Binder design against large ribosomal subunit protein bL17

Target, bacterial large ribosomal subunit protein bL17: MRHRVGGRKLQRTSSHRLALFRNQSAALIKHEQIITTLAKARELRPYTEKLITLAKKGGLANRRLAHSRLLDDTQLKKLFDVLAERYKDRNGGYTRIIKAGIRASDAAQMAVIELVDRDTTAKGQDSGPVQVEEQENEEA

Starting minibinder: DSEDEKELIKILRELKEMIKILKELLKEGGNDEDTREDLKELLEEVKEDLKEIMNGDDDDISDDVKDIVSEWREEVEDMLEELDD

Modelled complex:
Amino acid sequence: MRHRVGGRKLQRTSSHRLALFRNQSAALIKHEQIITTLAKARELRPYTEKLITLAKKGGLANRRLAHSRLLDDTQLKKLFDVLAERYKDRNGGYTRIIKAGIRASDAAQMAVIELVDRDTTAKGQDSGPVQVEEQENEEA
Amino acid sequence: DSEDEKELIKILRELKEMIKILKELLKEGGNDEDTREDLKELLEEVKEDLKEIMNGDDDDISDDVKDIVSEWREEVEDMLEELDD
């Protein structure tokens, strides 16, 4: 019907949801602040907050559940060793979304998603903030 | 396309690892109700991703990939059925 508008939207809205969340939540845990579209930030929030909740509960079963969602051993260790303690007295609300203007290439509403009470030195490490979305597919 | 094929292979490897972890957790037993609900939720997400790999415009996936994904879909359904018991 609406042919080629936005490049066959069906595969974009449907594909690889777990892989997207895994990559973005790992980046969010690592850098504690990332930029993405507002729509993706809103979907990422519950996924990332679930990881923090599992880490706060602790125990082998919850670590395995978090591992299955994250598949990143380094960020899994940070999640359980650092973030669980940081948020031990907070009941939800571990992330914040801040609108960050419009991306010129496609007019997408952009947002910063970050951890509440974030470690600002994490963002300043060698890796820095990483845009995790692929943007090359707009030119098929 | 080579880049799309590389992305699909990566996604399949990750889904396989997720299924392996969840299957082992379910098989070991001793899971409380919260853990069983989390297992169910995550298996439903895996099921949806497997369904989407089989659907739509992914016509260039090989028959071997289709067979593997079909086997994983059956395995995930079996685990979901066990969790409903």
């Amino acid at each position: 019907m609406r042919h080629r508008v936005g490049g066959r939207k069906l595969q974009r809205t449907s594909s690889h949801r777990l892989a997207l969340f895994r990559n973005q939540s790992a980046a969010l845990i690592k850098h504690e602040q990332i930029i993405t579209t507002l729509a993706k930030a809103r979907e990422l929030r519950p996924y990332t907050e679930k990881l923090i909740t599992l880490a706060k509960k602790g125990g082998l079963a919850n670590r395995r559940l978090a591992h299955s969602r994250l598949l990143d051993d380094t960020q899994l260790k940070k999640l359980f060793d650092v973030l669980a303690e940081r948020y031990k007295d907070r009941n939800g609300g571990y992330t914040r979304i801040i609108k960050a203007g419009i991306r010129a290439s496609d007019a997408a509403q952009m947002a910063v998603i970050e951890l509440v009470d974030r470690d600002t030195t994490a963002k300043g490490q060698d890796s820095g903030p990483v845009q995790v979305e692929e943007q090359e597919n707009e030119e098929a | 396309d080579s880049e799309d094929e590389k992305e699909l292979i990566k996604i399949l490897r990750e889904l396989k690892e997720m299924i392996k972890i969840l299957k082992e957790l379910l098989k070991e037993g001793g899971n409380d109700e919260d853990t069983r609900e989390d297992l169910k939720e995550l298996l439903e997400e895996v099921k949806e991703d497997l369904k989407e790999i089989m659907n739509g415009d992914d016509d260039d996936i090989s028959d071997d990939v289709k067979d593997i994904v079909s086997e994983w879909r059956e395995e995930v359904e079996d685990m979901l059925e066990e969790l409903d018991d």

All structures and binding outcomes described here are computational estimates, and none was measured.

Design 1 combined E3D, E14R and E28D. Binder E14 had formed a salt bridge with target R22 and touched target L71, while E28 grazed target R64 and E3 had no regular partner. The variant's predicted grip was far looser than before, and it could not be placed reliably. Setting one arginine against another probably turned attraction into repulsion, although E14R was not tried alone.

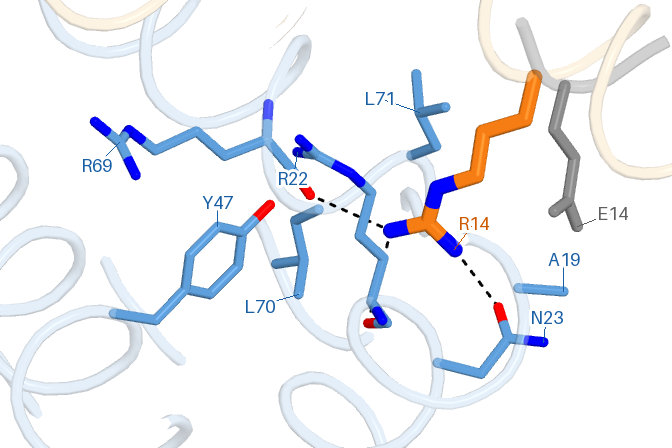
E14R near target R22 and L71, with the old side chain gray, the new one orange and target residues blue. Here and below, any dashes link polar atoms that lie close in one sampled model; a bond that most other predictions lack is treated as absent in the text.

Design 2 made I21V, E41R and L42H. Binder I21 had rested on target R64, H67 and S68, L42 lay against target R69, and E41 brushed target K50 and R69. Our model suggested that these substitutions greatly hindered recognition. No dependable binding position emerged. Lost nonpolar contact and a positive charge beside basic residues were both plausible causes.

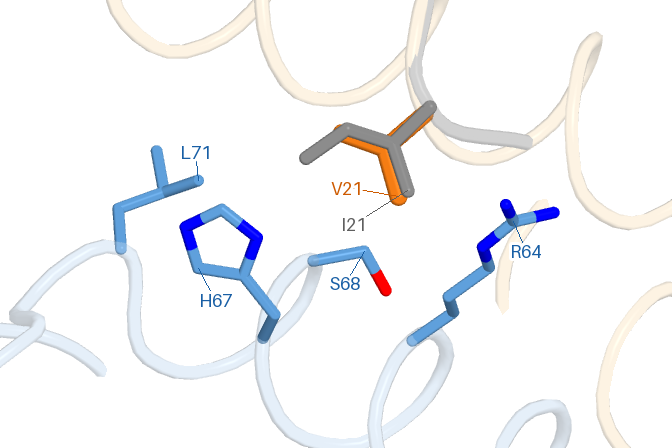
I21V overlaid on the earlier pose, with target R64, H67 and S68.

Design 3 carried L22N, L25M and E52Q. Binder L22 had touched target S68, L25 sat against target A61, R64 and L65, and E52 met target S14. Against the working design, still the starting sequence, predicted binding was far weaker. The complex was too uncertain to read, but a polar asparagine in place of leucine may have disturbed the first helix's nonpolar face.

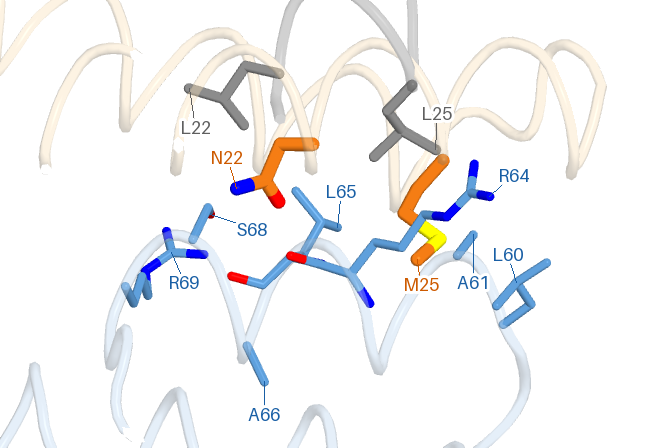
L25M and L22N overlaid on the earlier pose, with target A61, R64, L65 and S68.

Design 4 made only K10L, at a first-helix lysine that had grazed target N23. Its modelled grip was looser than before. The leucine found no lasting partner, and so small a change in contact did not explain the loss.

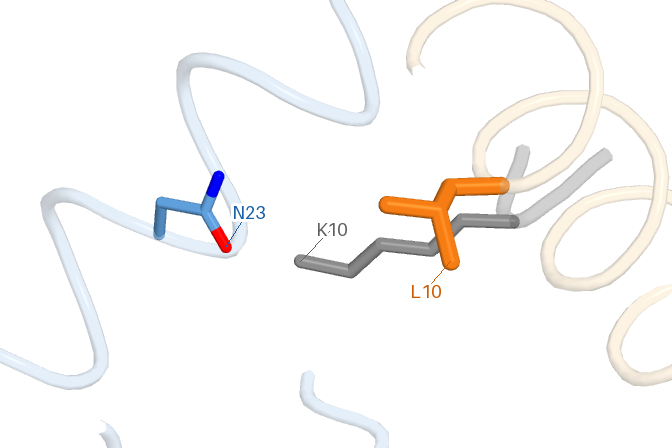
K10L beside target N23.

Design 5 combined T35I, E37D and D64A. Binder T35 had lightly touched target A61, N62 and L65, while binder E37 and D64 made no consistent contact. The model suggested that recognition suffered badly. It gave no trustworthy arrangement, and the sparse original contacts left the cause unclear.

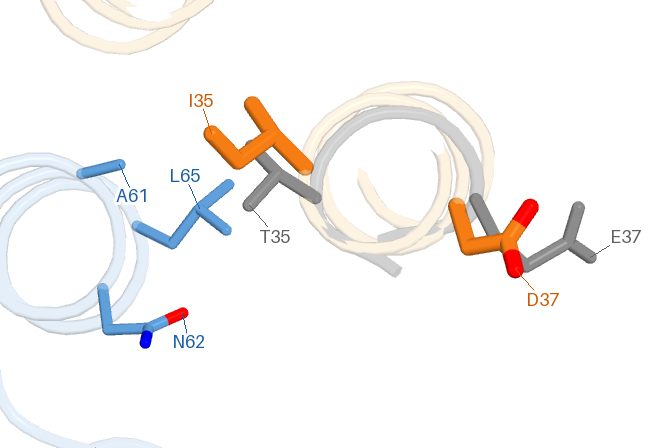
T35I and E37D overlaid on the earlier pose, with target A61, N62 and L65.

Design 6 made M18I, D34E and L42N. Binder M18 had reached target L18, S68 and L71, D34 paired with target K57, and L42 leaned on target R69. Compared with the working design, binding was computed to be much weaker, with no reliable placement. Since D34E kept its charge, lost packing at binder positions 18 and 42 was a reasonable suspect, though the longer acid could also have fitted poorly.

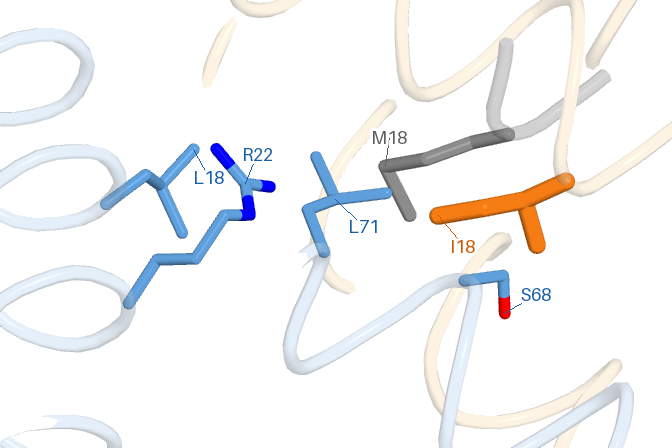
M18I among target L18, R22, S68 and L71.

Design 7 joined M18I to D38S and L42T. Binder M18 and L42 had the contacts just described, and D38 had touched target L65 and formed a salt bridge with target K50. The predicted grip was looser than before. Binder I18 kept target S68 and L71 but missed target L18, S38 made only glancing contacts, and T42 hydrogen-bonded to target R69. Packing of binder E14 against target R22 and of binder E45 against target L18 also disappeared. The hydrogen bond apparently could not repay the lost packing and charge pair.

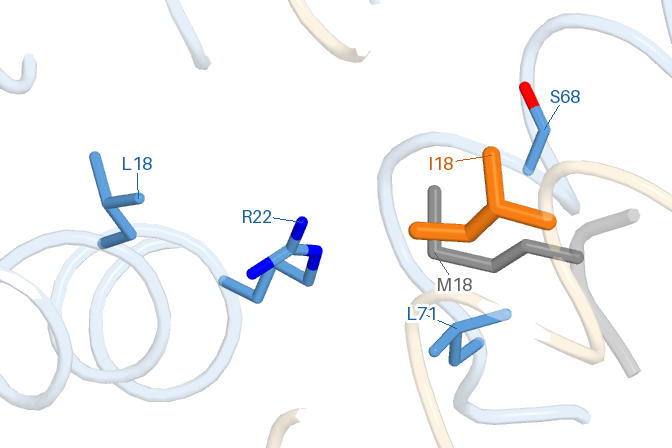
M18I with target L18, R22, S68 and L71.

Design 8 made E14D alone, shortening the acid that had paired with target R22 and touched target L71. Our model suggested that this enhanced recognition, and it became the working design. Aspartate kept both interactions, while the binder shifted and its T35 settled against target L65. The shorter side chain may have held the salt bridge in a position that seated the helices better.

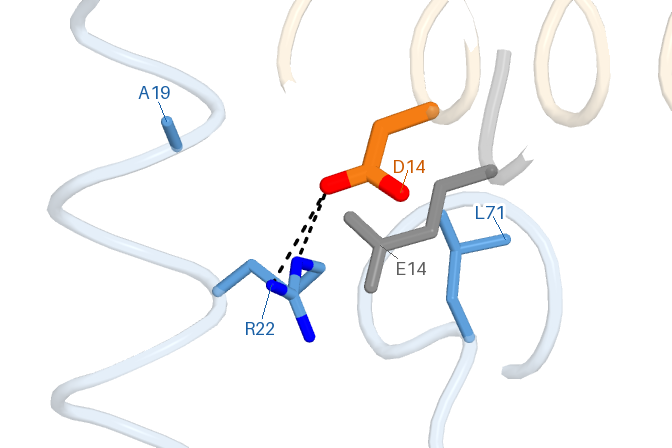
E14D beside target A19, R22 and L71.

Design 9 combined E7Q, D14E and D60W. Binder E7 had skimmed target R12, D14 paired with target R22, and the loop residue D60 touched target R4. Against the new working design, predicted binding was far weaker. The binder moved, with Q7 grazing target L10 and H16, W60 resting on target L10, and E14 retaining the salt bridge. Undoing E14D probably contributed, but its share could not be separated.

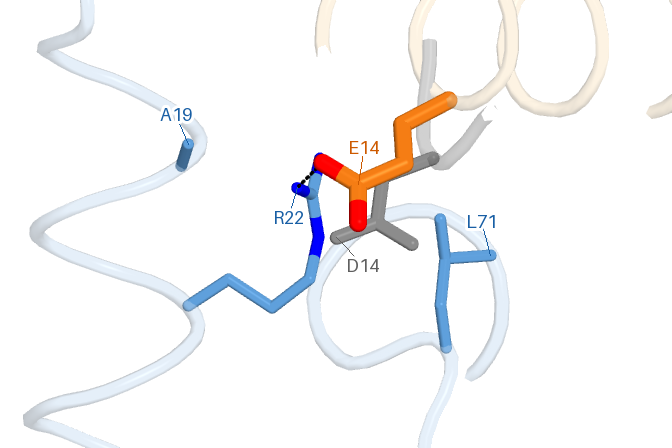
D14E beside target A19, R22 and L71.

Design 10 made G29K in the loop after the first helix, where glycine had no regular target contact. The computed grip was much looser than before. Lysine reached target A61, but binder L22, T35 and D38 lost their packing against target S68, L65 and K50, respectively. The turn may have needed glycine's flexibility, or the added positive charge may have been unwelcome near this basic surface.

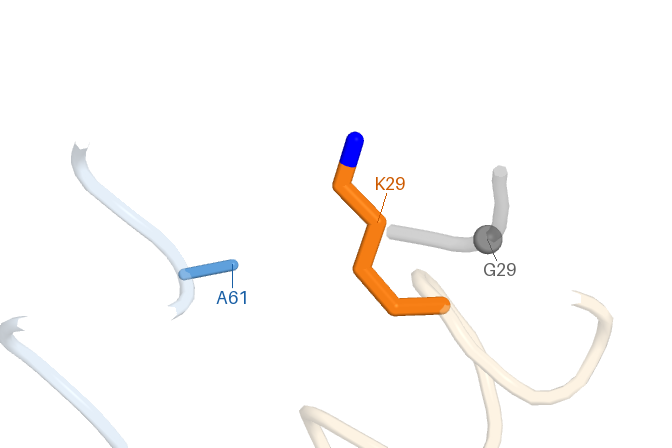
G29K beside target A61.

Design 11 carried M18S, E45I and D60E. Binder M18 had contacted target L18, S68 and L71, E45 also touched target L18, and D60 met target R4. The model indicated severely hindered recognition. Binder S18 hydrogen-bonded to target R22, I45 lay against target L18, F21 and Y47, and E60 brushed target R12. Meanwhile binder D14 lost its salt bridge, and I21 left target R64 and H67. Removing methionine's bulk plausibly unseated the first helix, outweighing anything the isoleucine offered.

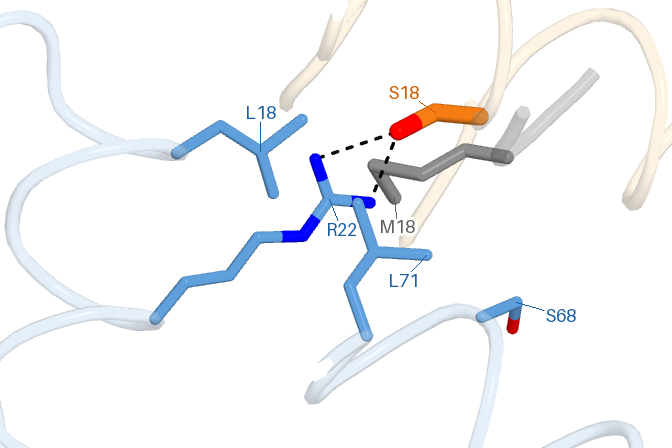
M18S among target L18, R22, S68 and L71.

Design 12 made only D38I, replacing the second-helix aspartate that paired with target K50 and touched target L65. Relative to the working design, expected binding was far weaker, and the binder's position became uncertain. Together with the earlier serine variant, this suggested that the site needed an acid to complement its basic neighbours.

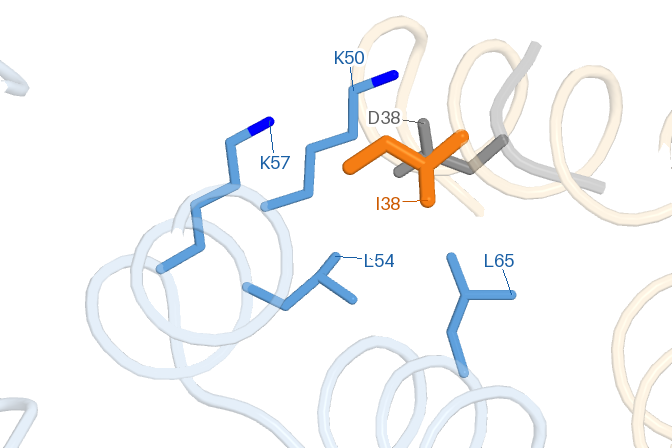
D38I among target K50, L54, K57 and L65.

Design 13 combined E7W, D14V and E17W. Binder E7 had grazed target R12, D14 paired with target R22, and both D14 and E17 touched target L71. The predicted grip was far looser than before, with no credible docking. Valine could not keep the salt bridge, and the bulky tryptophans may have added crowding.

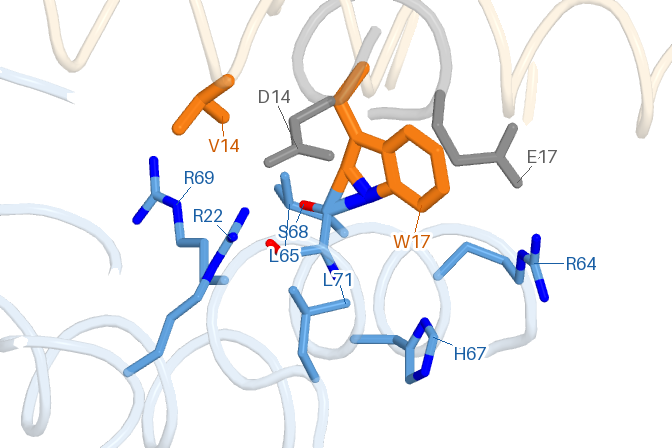
E17W and D14V near target R22, H67, S68 and L71.

Design 14 made D60Q alone, at the loop aspartate that touched target R4. Our model suggested that recognition was essentially unaffected, and the substitution was not kept. The binder shifted and glutamine held no steady contact, implying that the contact with target R4 was dispensable.

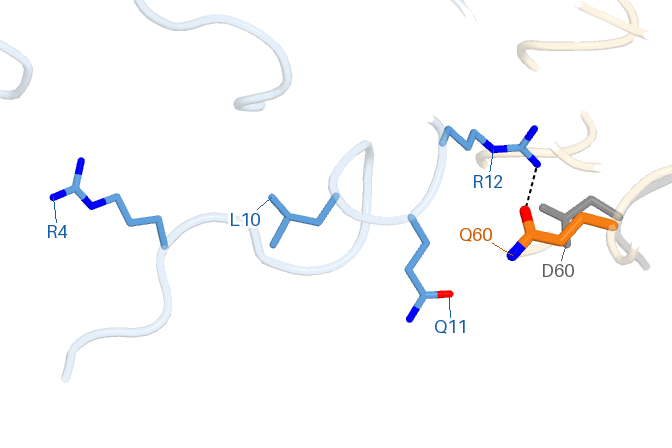
D60Q with target R4, L10, Q11 and R12.

Design 15 made E24I, L42D and E45A. In the working design, binder E24 formed a salt bridge with target R64, L42 lay on target R69, and E45 touched target L18. Predicted binding was far weaker by comparison, and no reliable complex emerged. Losing a charge pair along with second-helix packing was a likely cause. An acid near target R69 did not rescue the combination.

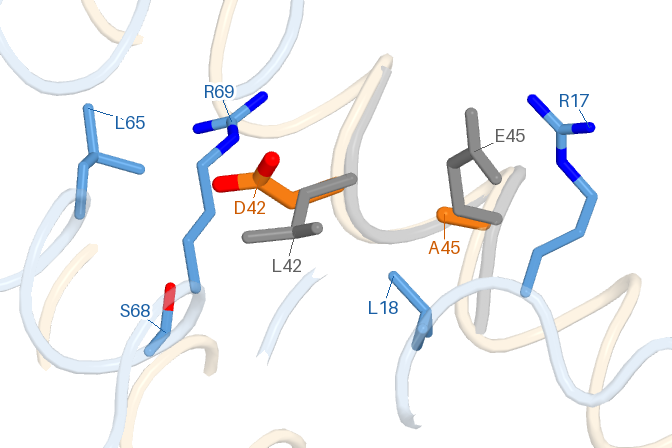
L42D and E45A overlaid on the earlier pose, with target L18, L65 and R69.

Design 16 carried L22F, E24A and D60N, at binder residues that had contacted target S68, R64 and R4, respectively. The modelled grip was much looser than before, and the new contacts could not be established. Because an amide at binder position 60 had been tolerated, the larger ring at 22 or the missing salt bridge at 24 seemed more likely to blame.

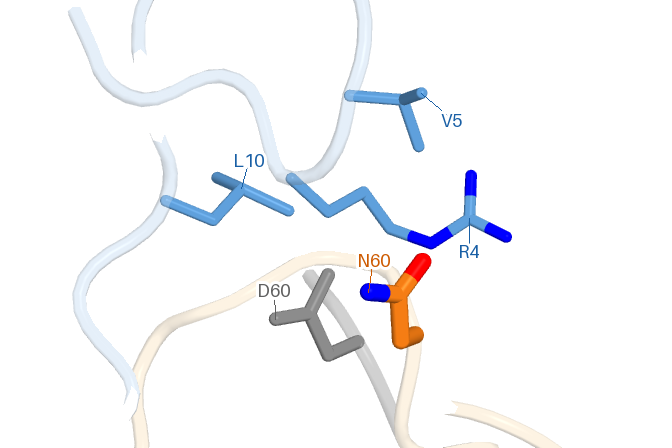
D60N overlaid on the earlier pose, with target R4, V5 and L10.

Design 17 combined E7R, E41D and E45M. Binder E7 had brushed target R12, E41 formed a salt bridge with target R69, and E45 touched target L18. The model suggested enhanced recognition, and all three substitutions joined E14D in the working design. Binder M45 lay against target L18 and Y47, R7 grazed target E136 and N137, and D41 had no regular partner. As the pose shifted, binder M18 left target L71 and L22 eased away from target S68. Methionine plausibly suited the leucine and aromatic ring better than glutamate had, but no variant isolated it, and isoleucine had reached the same patch in a design that fared poorly.

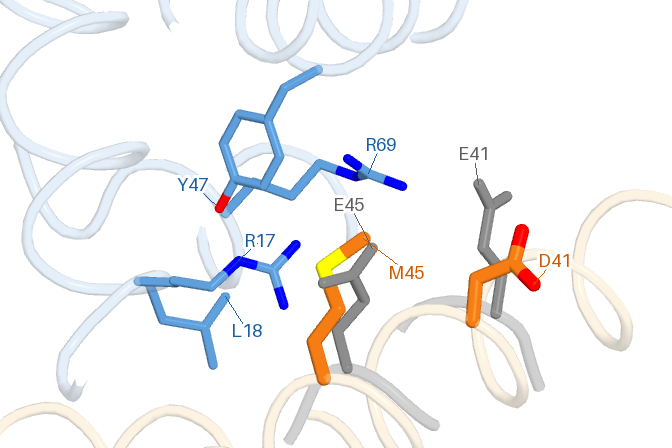
E45M and E41D with target R17, L18, Y47 and R69.

Design 18 made K6V, L22D and V46H. Binder K6 had no lasting contact, L22 now only skimmed target L65 and S68, and V46 rested on target L18. Against the working design, computed binding was far weaker, with no dependable placement. Polar replacements at binder positions 22 and 46 may have disrupted the nonpolar interface or the packing of the binder's own helices.

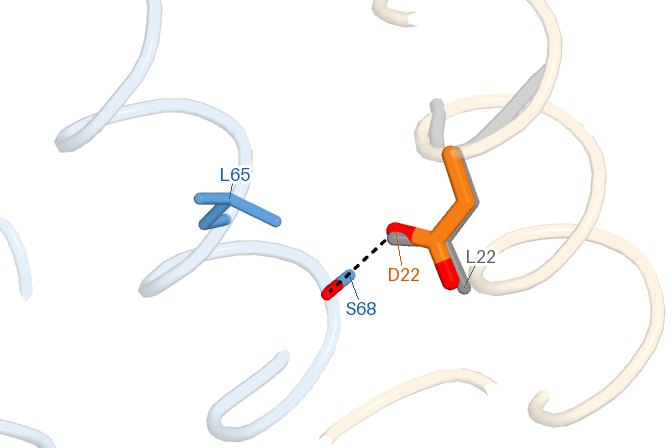
L22D beside target L65 and S68.

The best overall was design 17, carrying E7R, E14D, E41D and E45M. It was predicted to bind far better than the starting minibinder, through a confidently modelled interface.

Final sequence: DSEDEKRLIKILRDLKEMIKILKELLKEGGNDEDTREDLKDLLEMVKEDLKEIMNGDDDDISDDVKDIVSEWREEVEDMLEELDD

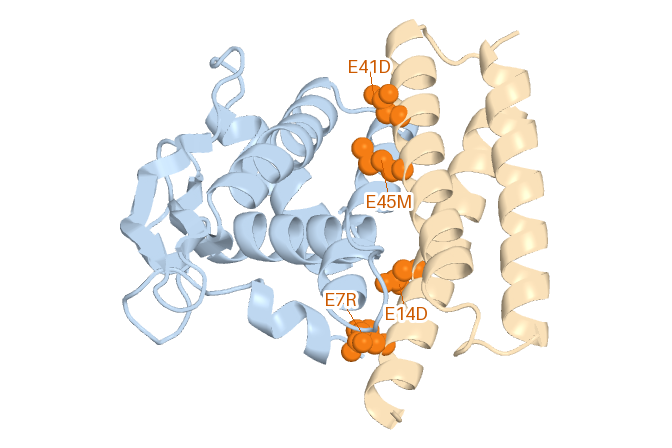
The whole final complex, with the target pale blue, the binder pale orange and side chains that differ from the start as orange spheres.

The predictions favored a binder whose first two helices offered a nonpolar face bordered by acids. In the best design, binder D14 paired with target R22, E24 and E28 with target R64, D34 with target K57, and D38 with target R69 while still touching target K50. Single substitutions gave the clearest guidance, favoring aspartate over glutamate at binder position 14, aspartate over isoleucine at 38, and glycine over lysine at 29. Binder D49 hydrogen-bonded to the backbone of target R17 and L18, but was never varied.

On the nonpolar face, the favored arrangement put binder M18, M45 and V46 around target L18, with M45 also reaching target Y47. Binder I21, L25, T35, L39 and L42 covered the target stretch from A61 to R69, and binder I11 met target H16. The predictions disfavored removing the acids at binder positions 14, 24 and 38, replacing M18 with a shorter side chain, and making positions 22, 42 or 46 polar, although most of that evidence came from combined substitutions. They also went against designs that gained a local contact while giving up established packing along the two helices.